The target is 2-amino-4-hydroxy-6-hydroxymethyldihydropteridine diphosphokinase from Anaerolineae, an enzyme of folate synthesis. The sequence used, which may be one domain of the protein, is: MENNRAILLLGSNIQREKNIRSALDFFQQNTQILRRSAVWETEAVGSSGPNFLNVALEIATDLEISAIKSELVQPIENRLGRVRTADKNAPRTIDVDLIIFNNRVLDEGLWTKAFMALPIAELLPALPHPRTALPLSEVASQLKSSAFAEPFEFV

The starting design is a helical minibinder of 89 residues: SLEELFREAQEILDRRGRNLTPESIDEIAEEMAELWRRAEPEDREIFIRFAVAYFAFLLEMGQGGVEDPAVADALIRRLEEAVERARAQ

The two are predicted to dock like this:
Amino acid sequence: MENNRAILLLGSNIQREKNIRSALDFFQQNTQILRRSAVWETEAVGSSGPNFLNVALEIATDLEISAIKSELVQPIENRLGRVRTADKNAPRTIDVDLIIFNNRVLDEGLWTKAFMALPIAELLPALPHPRTALPLSEVASQLKSSAFAEPFEFV
Amino acid sequence: SLEELFREAQEILDRRGRNLTPESIDEIAEEMAELWRRAEPEDREIFIRFAVAYFAFLLEMGQGGVEDPAVADALIRRLEEAVERARAQ
């Protein structure tokens, strides 16, 4: 039926529980969610700003990469950013990134950033690193040891 | 480059791993041997390790179209034997 599988990473550091929940509701209503990770609390890059909540989604879709971005990602980012903040100066309340499409890694930060590796490793733990063959679960474990990243109790 | 060889290996396993038969194991092994021969000597061990790991990943995800575990095990064993031979050299 649906020919494509994609892994999306959601992130929020502003009203983060509400915004993650709103984004999850949006994806539940607009695509077929196959699985999702636990929600993780992660440190903002460079210690600036509040900690993020991150969660990974696996979706089934007939959309190709560009259509996923234009028809799923951009609408939810626009909706949550515009609804919650003033015009041009408003911070974004949600980040949505397409990380993996049909087992192809589109963002190499998967292998180096704990906030990306940890939630996605829950979905694809055995995905091998392209240069070391280490499974993503091992890569994520190594990254966790050097970064703040903890499971977050999300209801 | 090695990245291109990994991508080609992924494409072969994604395409062929869905419907493994005893006959397709030999065909997959031959395609991997062609890629392996194109790798620089120092890259050949990691290439085979990646191929084994990627196939195992497909099996864990239920993306390998194999109902008979003996067939999947045969492909894994052939790939692992190639790794061991590469290490011995």

The site lies on target loops, one stretch running from Asn102 to Val105 and another from Leu124 to Ala133. Together they offer the positive charges of Arg104 and Arg131 and the nonpolar surfaces of Leu124, Leu127, Pro128 and Pro130. The binder faces them with its first and third helices.

Every structure here is a model, and every verdict on binding is a prediction drawn from a computed interface, with nothing measured. Each mutant is compared with the parent sequence, meaning the best design up to that point.

How would you characterise the binding outcome of E60P, in the binder's third helix? Predicted binding is severely impaired, and the starting design remains the parent sequence. Glu60 only grazes the target's Ala126, yet with proline there the complex cannot be modelled with confidence. Proline lacks the backbone NH that a helix uses for hydrogen bonding, so the likely cause is distortion of a helix that carries much of the interface.

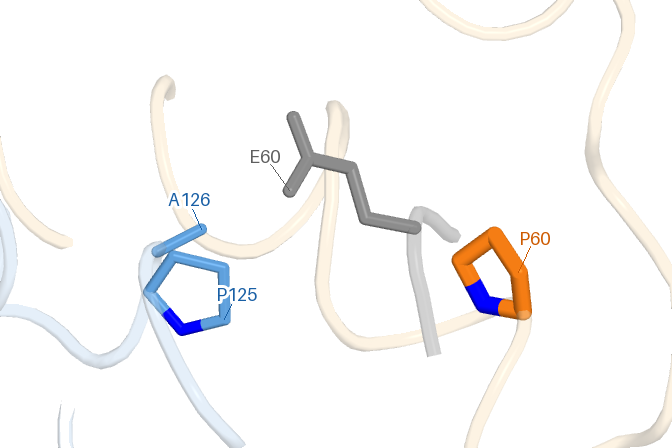
E60P near target Pro125 and Ala126, with the mutant laid onto the earlier pose, the old side chain gray, the new one orange and target residues blue. These views use one predicted model apiece and draw its polar contacts as dashes; only those that persist from model to model count as bonds in the text.

Can E3A, in the first helix, be regarded as beneficial for engaging the target? No, it is predicted to be inconsequential, and it is not kept. The binder's Glu3 forms a salt bridge with the target's Arg131, whereas alanine makes no lasting contact. The bridge appears dispensable, perhaps because water competes well for charges near the end of a helix.

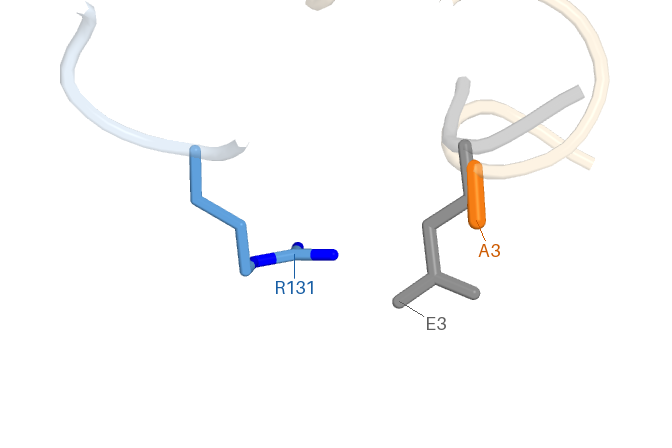
E3A beside target Arg131.

Should D14E, further along the first helix, be considered a gain-of-binding mutant? Yes, it gains predicted binding and becomes the parent sequence. Asp14 merely brushes the target's Asn102 and Asn103, while Glu14 forms a salt bridge with Arg104. The binder's Gln10 also begins to hydrogen bond with that arginine and rest against it. Glutamate carries the same charge as aspartate on a side chain one carbon longer, and the extra reach plausibly makes the pairing possible.

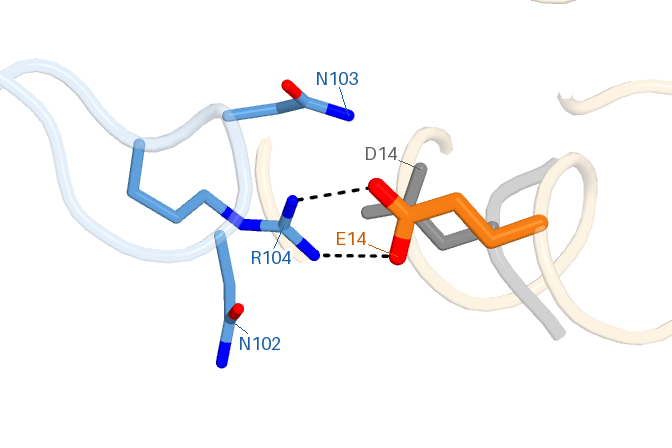
D14E with target Asn102, Asn103 and Arg104.

Imagine a binder that differs from the parent sequence only by R49V, in the third helix: how would its affinity compare? Its predicted affinity is lower, so Arg49 stays. The arginine hydrogen bonds to the backbone of the target's Thr132, and valine replaces this with a nonpolar contact to Ala133. Hydrogen bonds from the binder's Gln10 to Arg104 and from its Gln63 to Asn103 also disappear. A short, branched side chain seems a poor substitute for a long one that can donate hydrogen bonds.

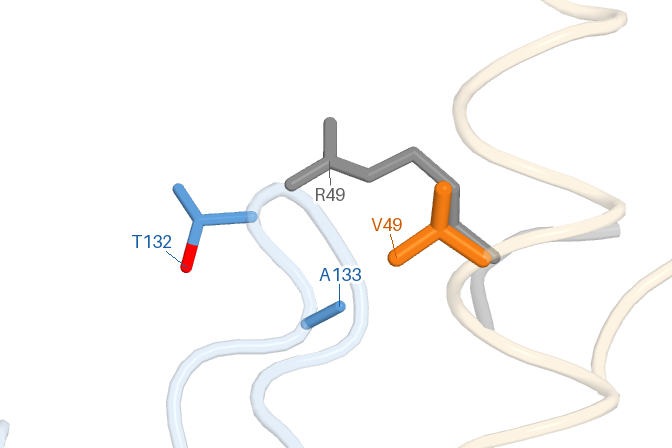
R49V with target Thr132 and Ala133.

What is the binding outcome of L2Y, at the start of the first helix? Modelled binding improves, and Tyr2 joins Glu14 in the parent sequence. Leu2 scarcely reaches the target's Arg131. Tyrosine lies against that residue and hydrogen bonds to the backbone of Pro130. It probably suits this spot because it combines a flat ring, a good partner for arginine, with a hydroxyl that can meet exposed loop backbone.

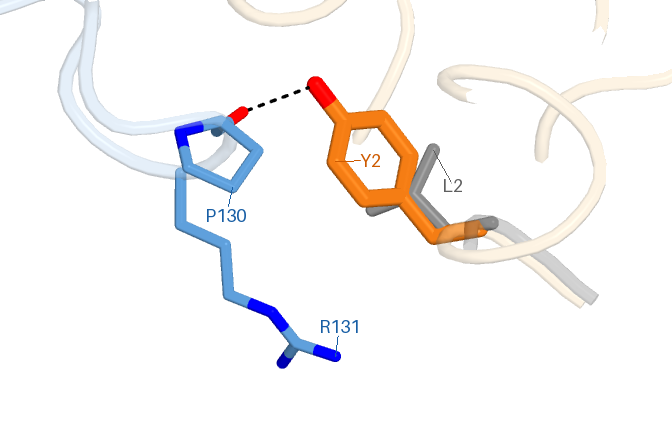
L2Y with target Pro130 and Arg131.

Does pairing F6V in the first helix with F57M in the third benefit target engagement? No, the pair makes little predicted difference and is set aside. Val6 sits against the target's Pro130, as Phe6 does. Met57 keeps the phenylalanine's contacts with Asn103, Ala126 and Leu127 but gives up Leu124 and Pro128, and the salt bridge from the binder's Glu14 to Arg104 drops out. These losses do not explain the even result, though smaller nonpolar side chains may cover enough of the surface.

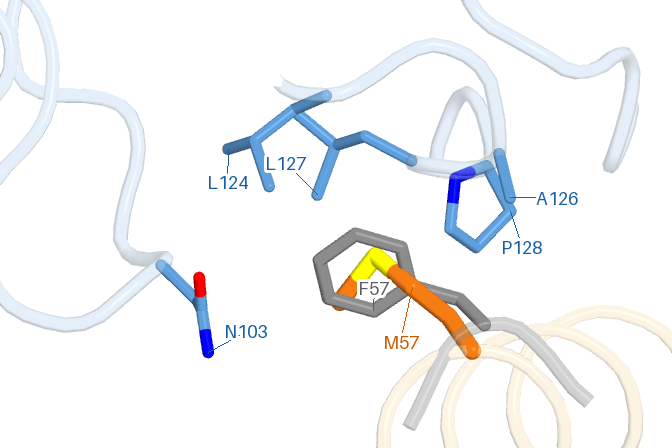
F57M with target Asn103, Leu124, Ala126, Leu127 and Pro128.

Does the mutant carrying E3Q and Q10M, both in the first helix, gain binding? No, the predicted effect is neutral, and neither swap is kept. In the current parent sequence Glu3 has no persistent target contact, and neither does Gln3. Met10 leans on the target's Arg104 just as Gln10 does. This suggests that position 10 mainly supplies a surface for the arginine, which either long side chain can offer.

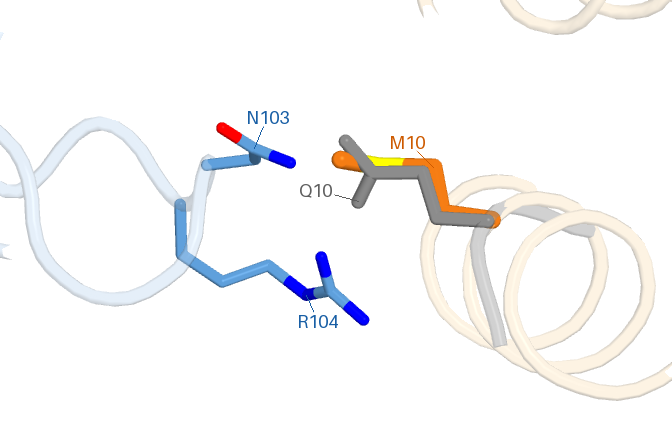
Q10M with target Asn103 and Arg104.

Suppose the third helix carries both A53Y and M61T: how would affinity compare? The computed affinity is far lower, and the parent sequence stands. Ala53 nestles against the target's Pro128, and Tyr53 keeps that contact while extending to Ala133. Position 61 only skims Leu124 as either methionine or threonine. Meanwhile, the binder's Gln10 and Glu14 both lose their hold on Arg104. A bulky ring in a space suited to alanine could shift the whole binder, although this mutant alone cannot separate the two swaps.

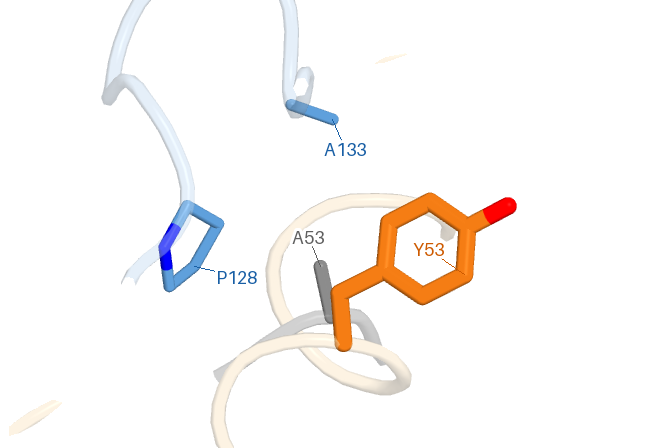
A53Y with target Pro128 and Ala133.

How would you describe binding after M61Q, late in the third helix? It is essentially unchanged in the prediction, so Met61 stays. Methionine lightly touches the target's Leu124, and glutamine makes similarly faint contact with Arg35, Leu123 and Leu124. The position seems peripheral enough to accept a polar side chain.

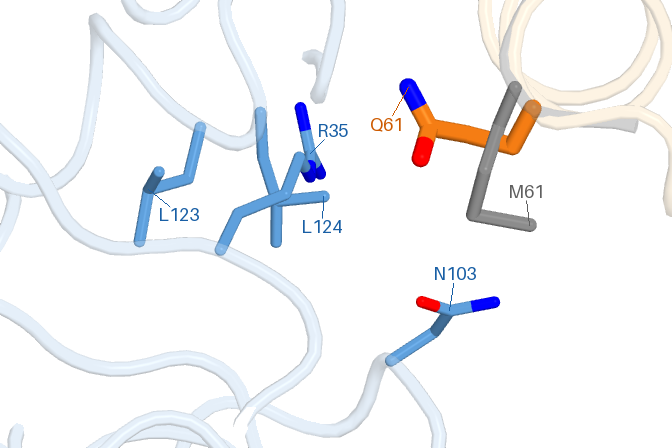
M61Q with target Arg35, Asn103, Leu123 and Leu124.

Is M61T on its own beneficial for engagement? No, it is predicted to matter little and is not adopted. Threonine loses even the light touch of Met61 on the target's Leu124, at no evident cost. This points to A53Y as the likely source of the earlier double mutant's large drop, though an effect of the combination remains possible.

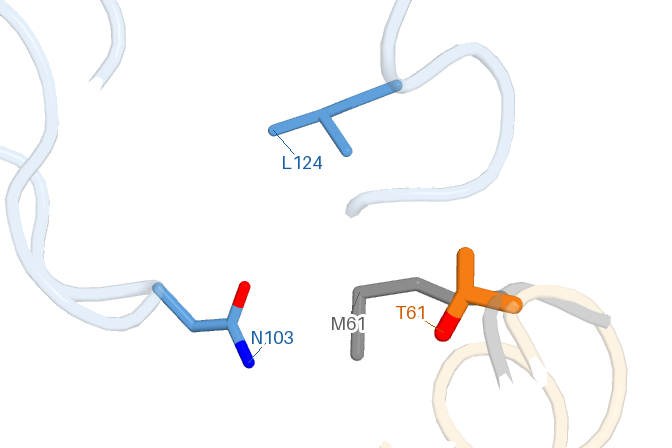
M61T with target Asn103 and Leu124.

Does R7L, in the first helix, count as a gain-of-binding swap? No, modelled binding is about the same, and Arg7 remains. Both arginine and leucine just brush the target's Arg104. Removing a positive charge near another might seem attractive, but the two are probably too loosely associated for it to help.

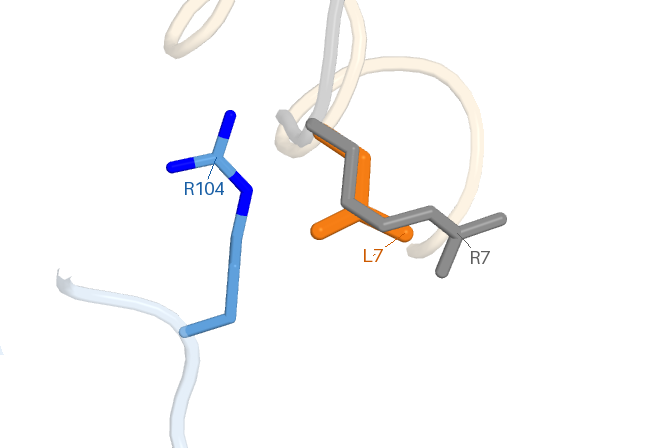
R7L beside target Arg104.

Picture the first helix with F6M and E11D together: where would affinity stand? It is predicted to be comparable, and the parent sequence is retained. Met6 preserves the contact of Phe6 with the target's Pro130. Glu11 hardly meets Arg104 in this parent sequence, whereas Asp11 forms a salt bridge with it, and the binder's Tyr54 adds a hydrogen bond to the same arginine. Further polar partners may add little once Glu14 is in place, or the two swaps may offset each other.

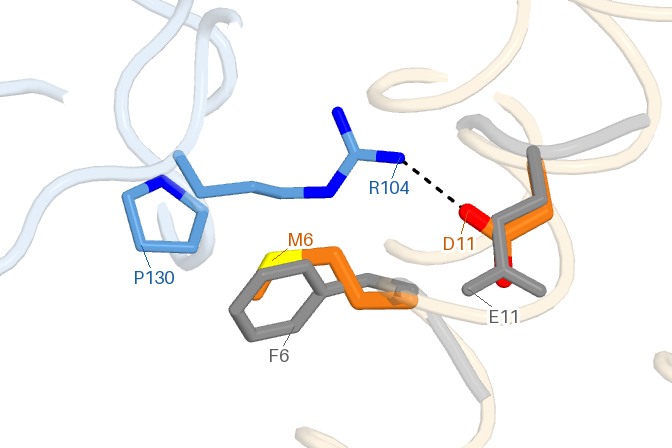
F6M and E11D with target Arg104 and Pro130.

What becomes of binding with I46A, in the third helix? Predicted binding is impaired, so Ile46 stays. Isoleucine fits against the target's Arg131 and Thr132, while alanine only grazes Pro130 and Arg131. The binder's Gln10 also stops resting on Arg104. The loss of nonpolar bulk probably leaves this end of the loop less well covered.

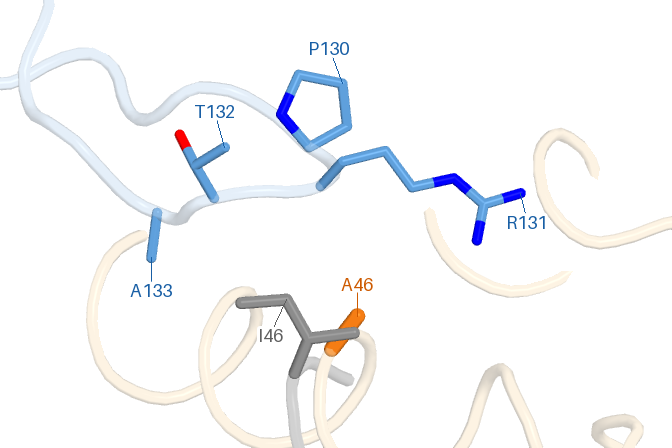
I46A with target Pro130, Arg131, Thr132 and Ala133.

Can Q63M, in the loop after the third helix, together with I76K, in the fourth helix, be regarded as beneficial? Yes, the pair is predicted to help, and both swaps enter the parent sequence. Neither position holds a steady target contact before or after, and the only gain is that the binder's Arg7 now lies against Arg104. The contacts do not really explain the improvement. An indirect effect on the binder's shape is possible, and neither swap can be credited alone.

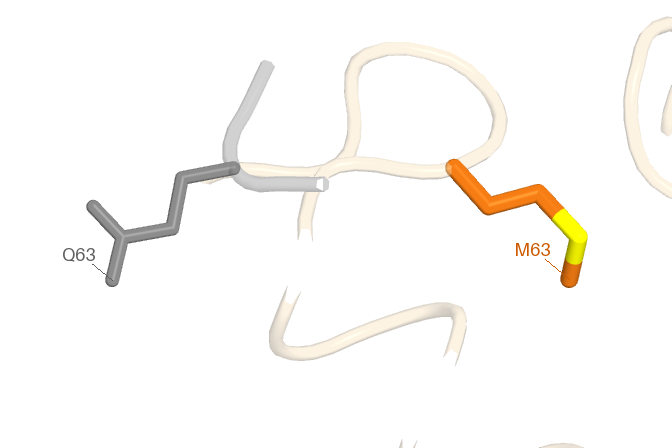
Q63M, with the old binder laid onto the new pose and no target residue close enough to be drawn.

Should Y2L, which restores the original leucine in this newer background, be considered a gain-of-binding mutant? No, it loses predicted binding, and Tyr2 is kept. Tyrosine hydrogen bonds to the backbone of the target's Pro130 and sits against Pro130 and Arg131, while leucine makes no stable contact. The binder's Asp43 also loses a salt bridge to Arg131, and its Arg7 parts from Arg104. Relief from that like-charge pairing and a new hydrogen bond from Tyr54 to Arg104 apparently do not compensate. The tyrosine is thus favored in both backgrounds.

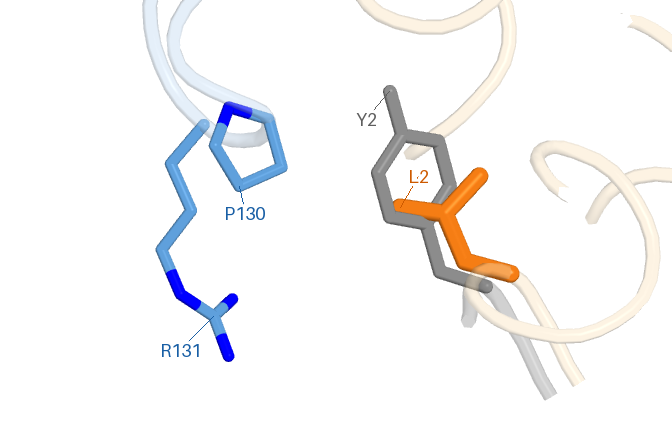
Y2L with target Pro130 and Arg131.

The best design overall carries L2Y, D14E, Q63M and I76K. It is predicted to bind far better than the starting design, with a confidently modelled interface, and its sequence is: SYEELFREAQEILERRGRNLTPESIDEIAEEMAELWRRAEPEDREIFIRFAVAYFAFLLEMGMGGVEDPAVADALKRRLEEAVERARAQ

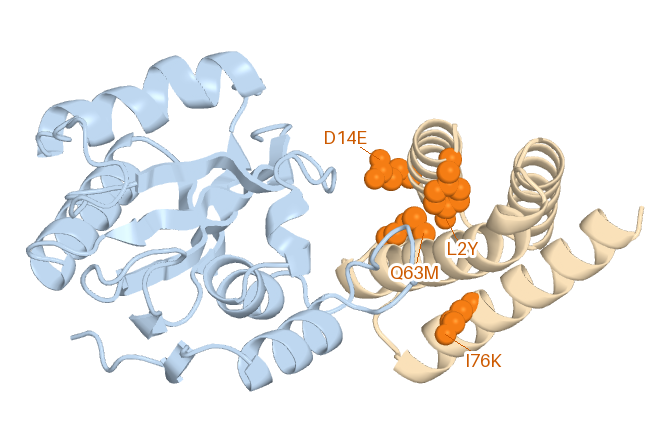
The whole final complex, with the target pale blue, the binder pale orange and the side chains that differ from the start shown as orange spheres.

What, then, does this target want from a binder? The predictions favor a nonpolar face laid over its proline-containing loop, with partners for the arginines on either side. In the binder's third helix, Phe50, Ala53, Tyr54 and Phe57 gather around the target's Pro128, and Ile46 covers Arg131 and Thr132. Position 46 appears to need bulk and position 53 to need a small side chain, while position 49 does better with arginine than with valine. Phe50 and Tyr54 are never swapped, so their role rests on modelled contacts alone.

In the first helix, the predictions favor tyrosine at position 2 for the target's Pro130 and Arg131, a nonpolar side chain at position 6 for Pro130, and glutamate at position 14 to reach Arg104. Binder positions 3, 7, 10, 11 and 61 tolerate the swaps tried, as does methionine at 57, though several are seen only in pairs. Met63 and Lys76 are favored together, for reasons that remain unclear. The predictions argue against proline at position 60, a large ring at 53, trimming Ile46, and assuming that every added salt bridge will strengthen binding.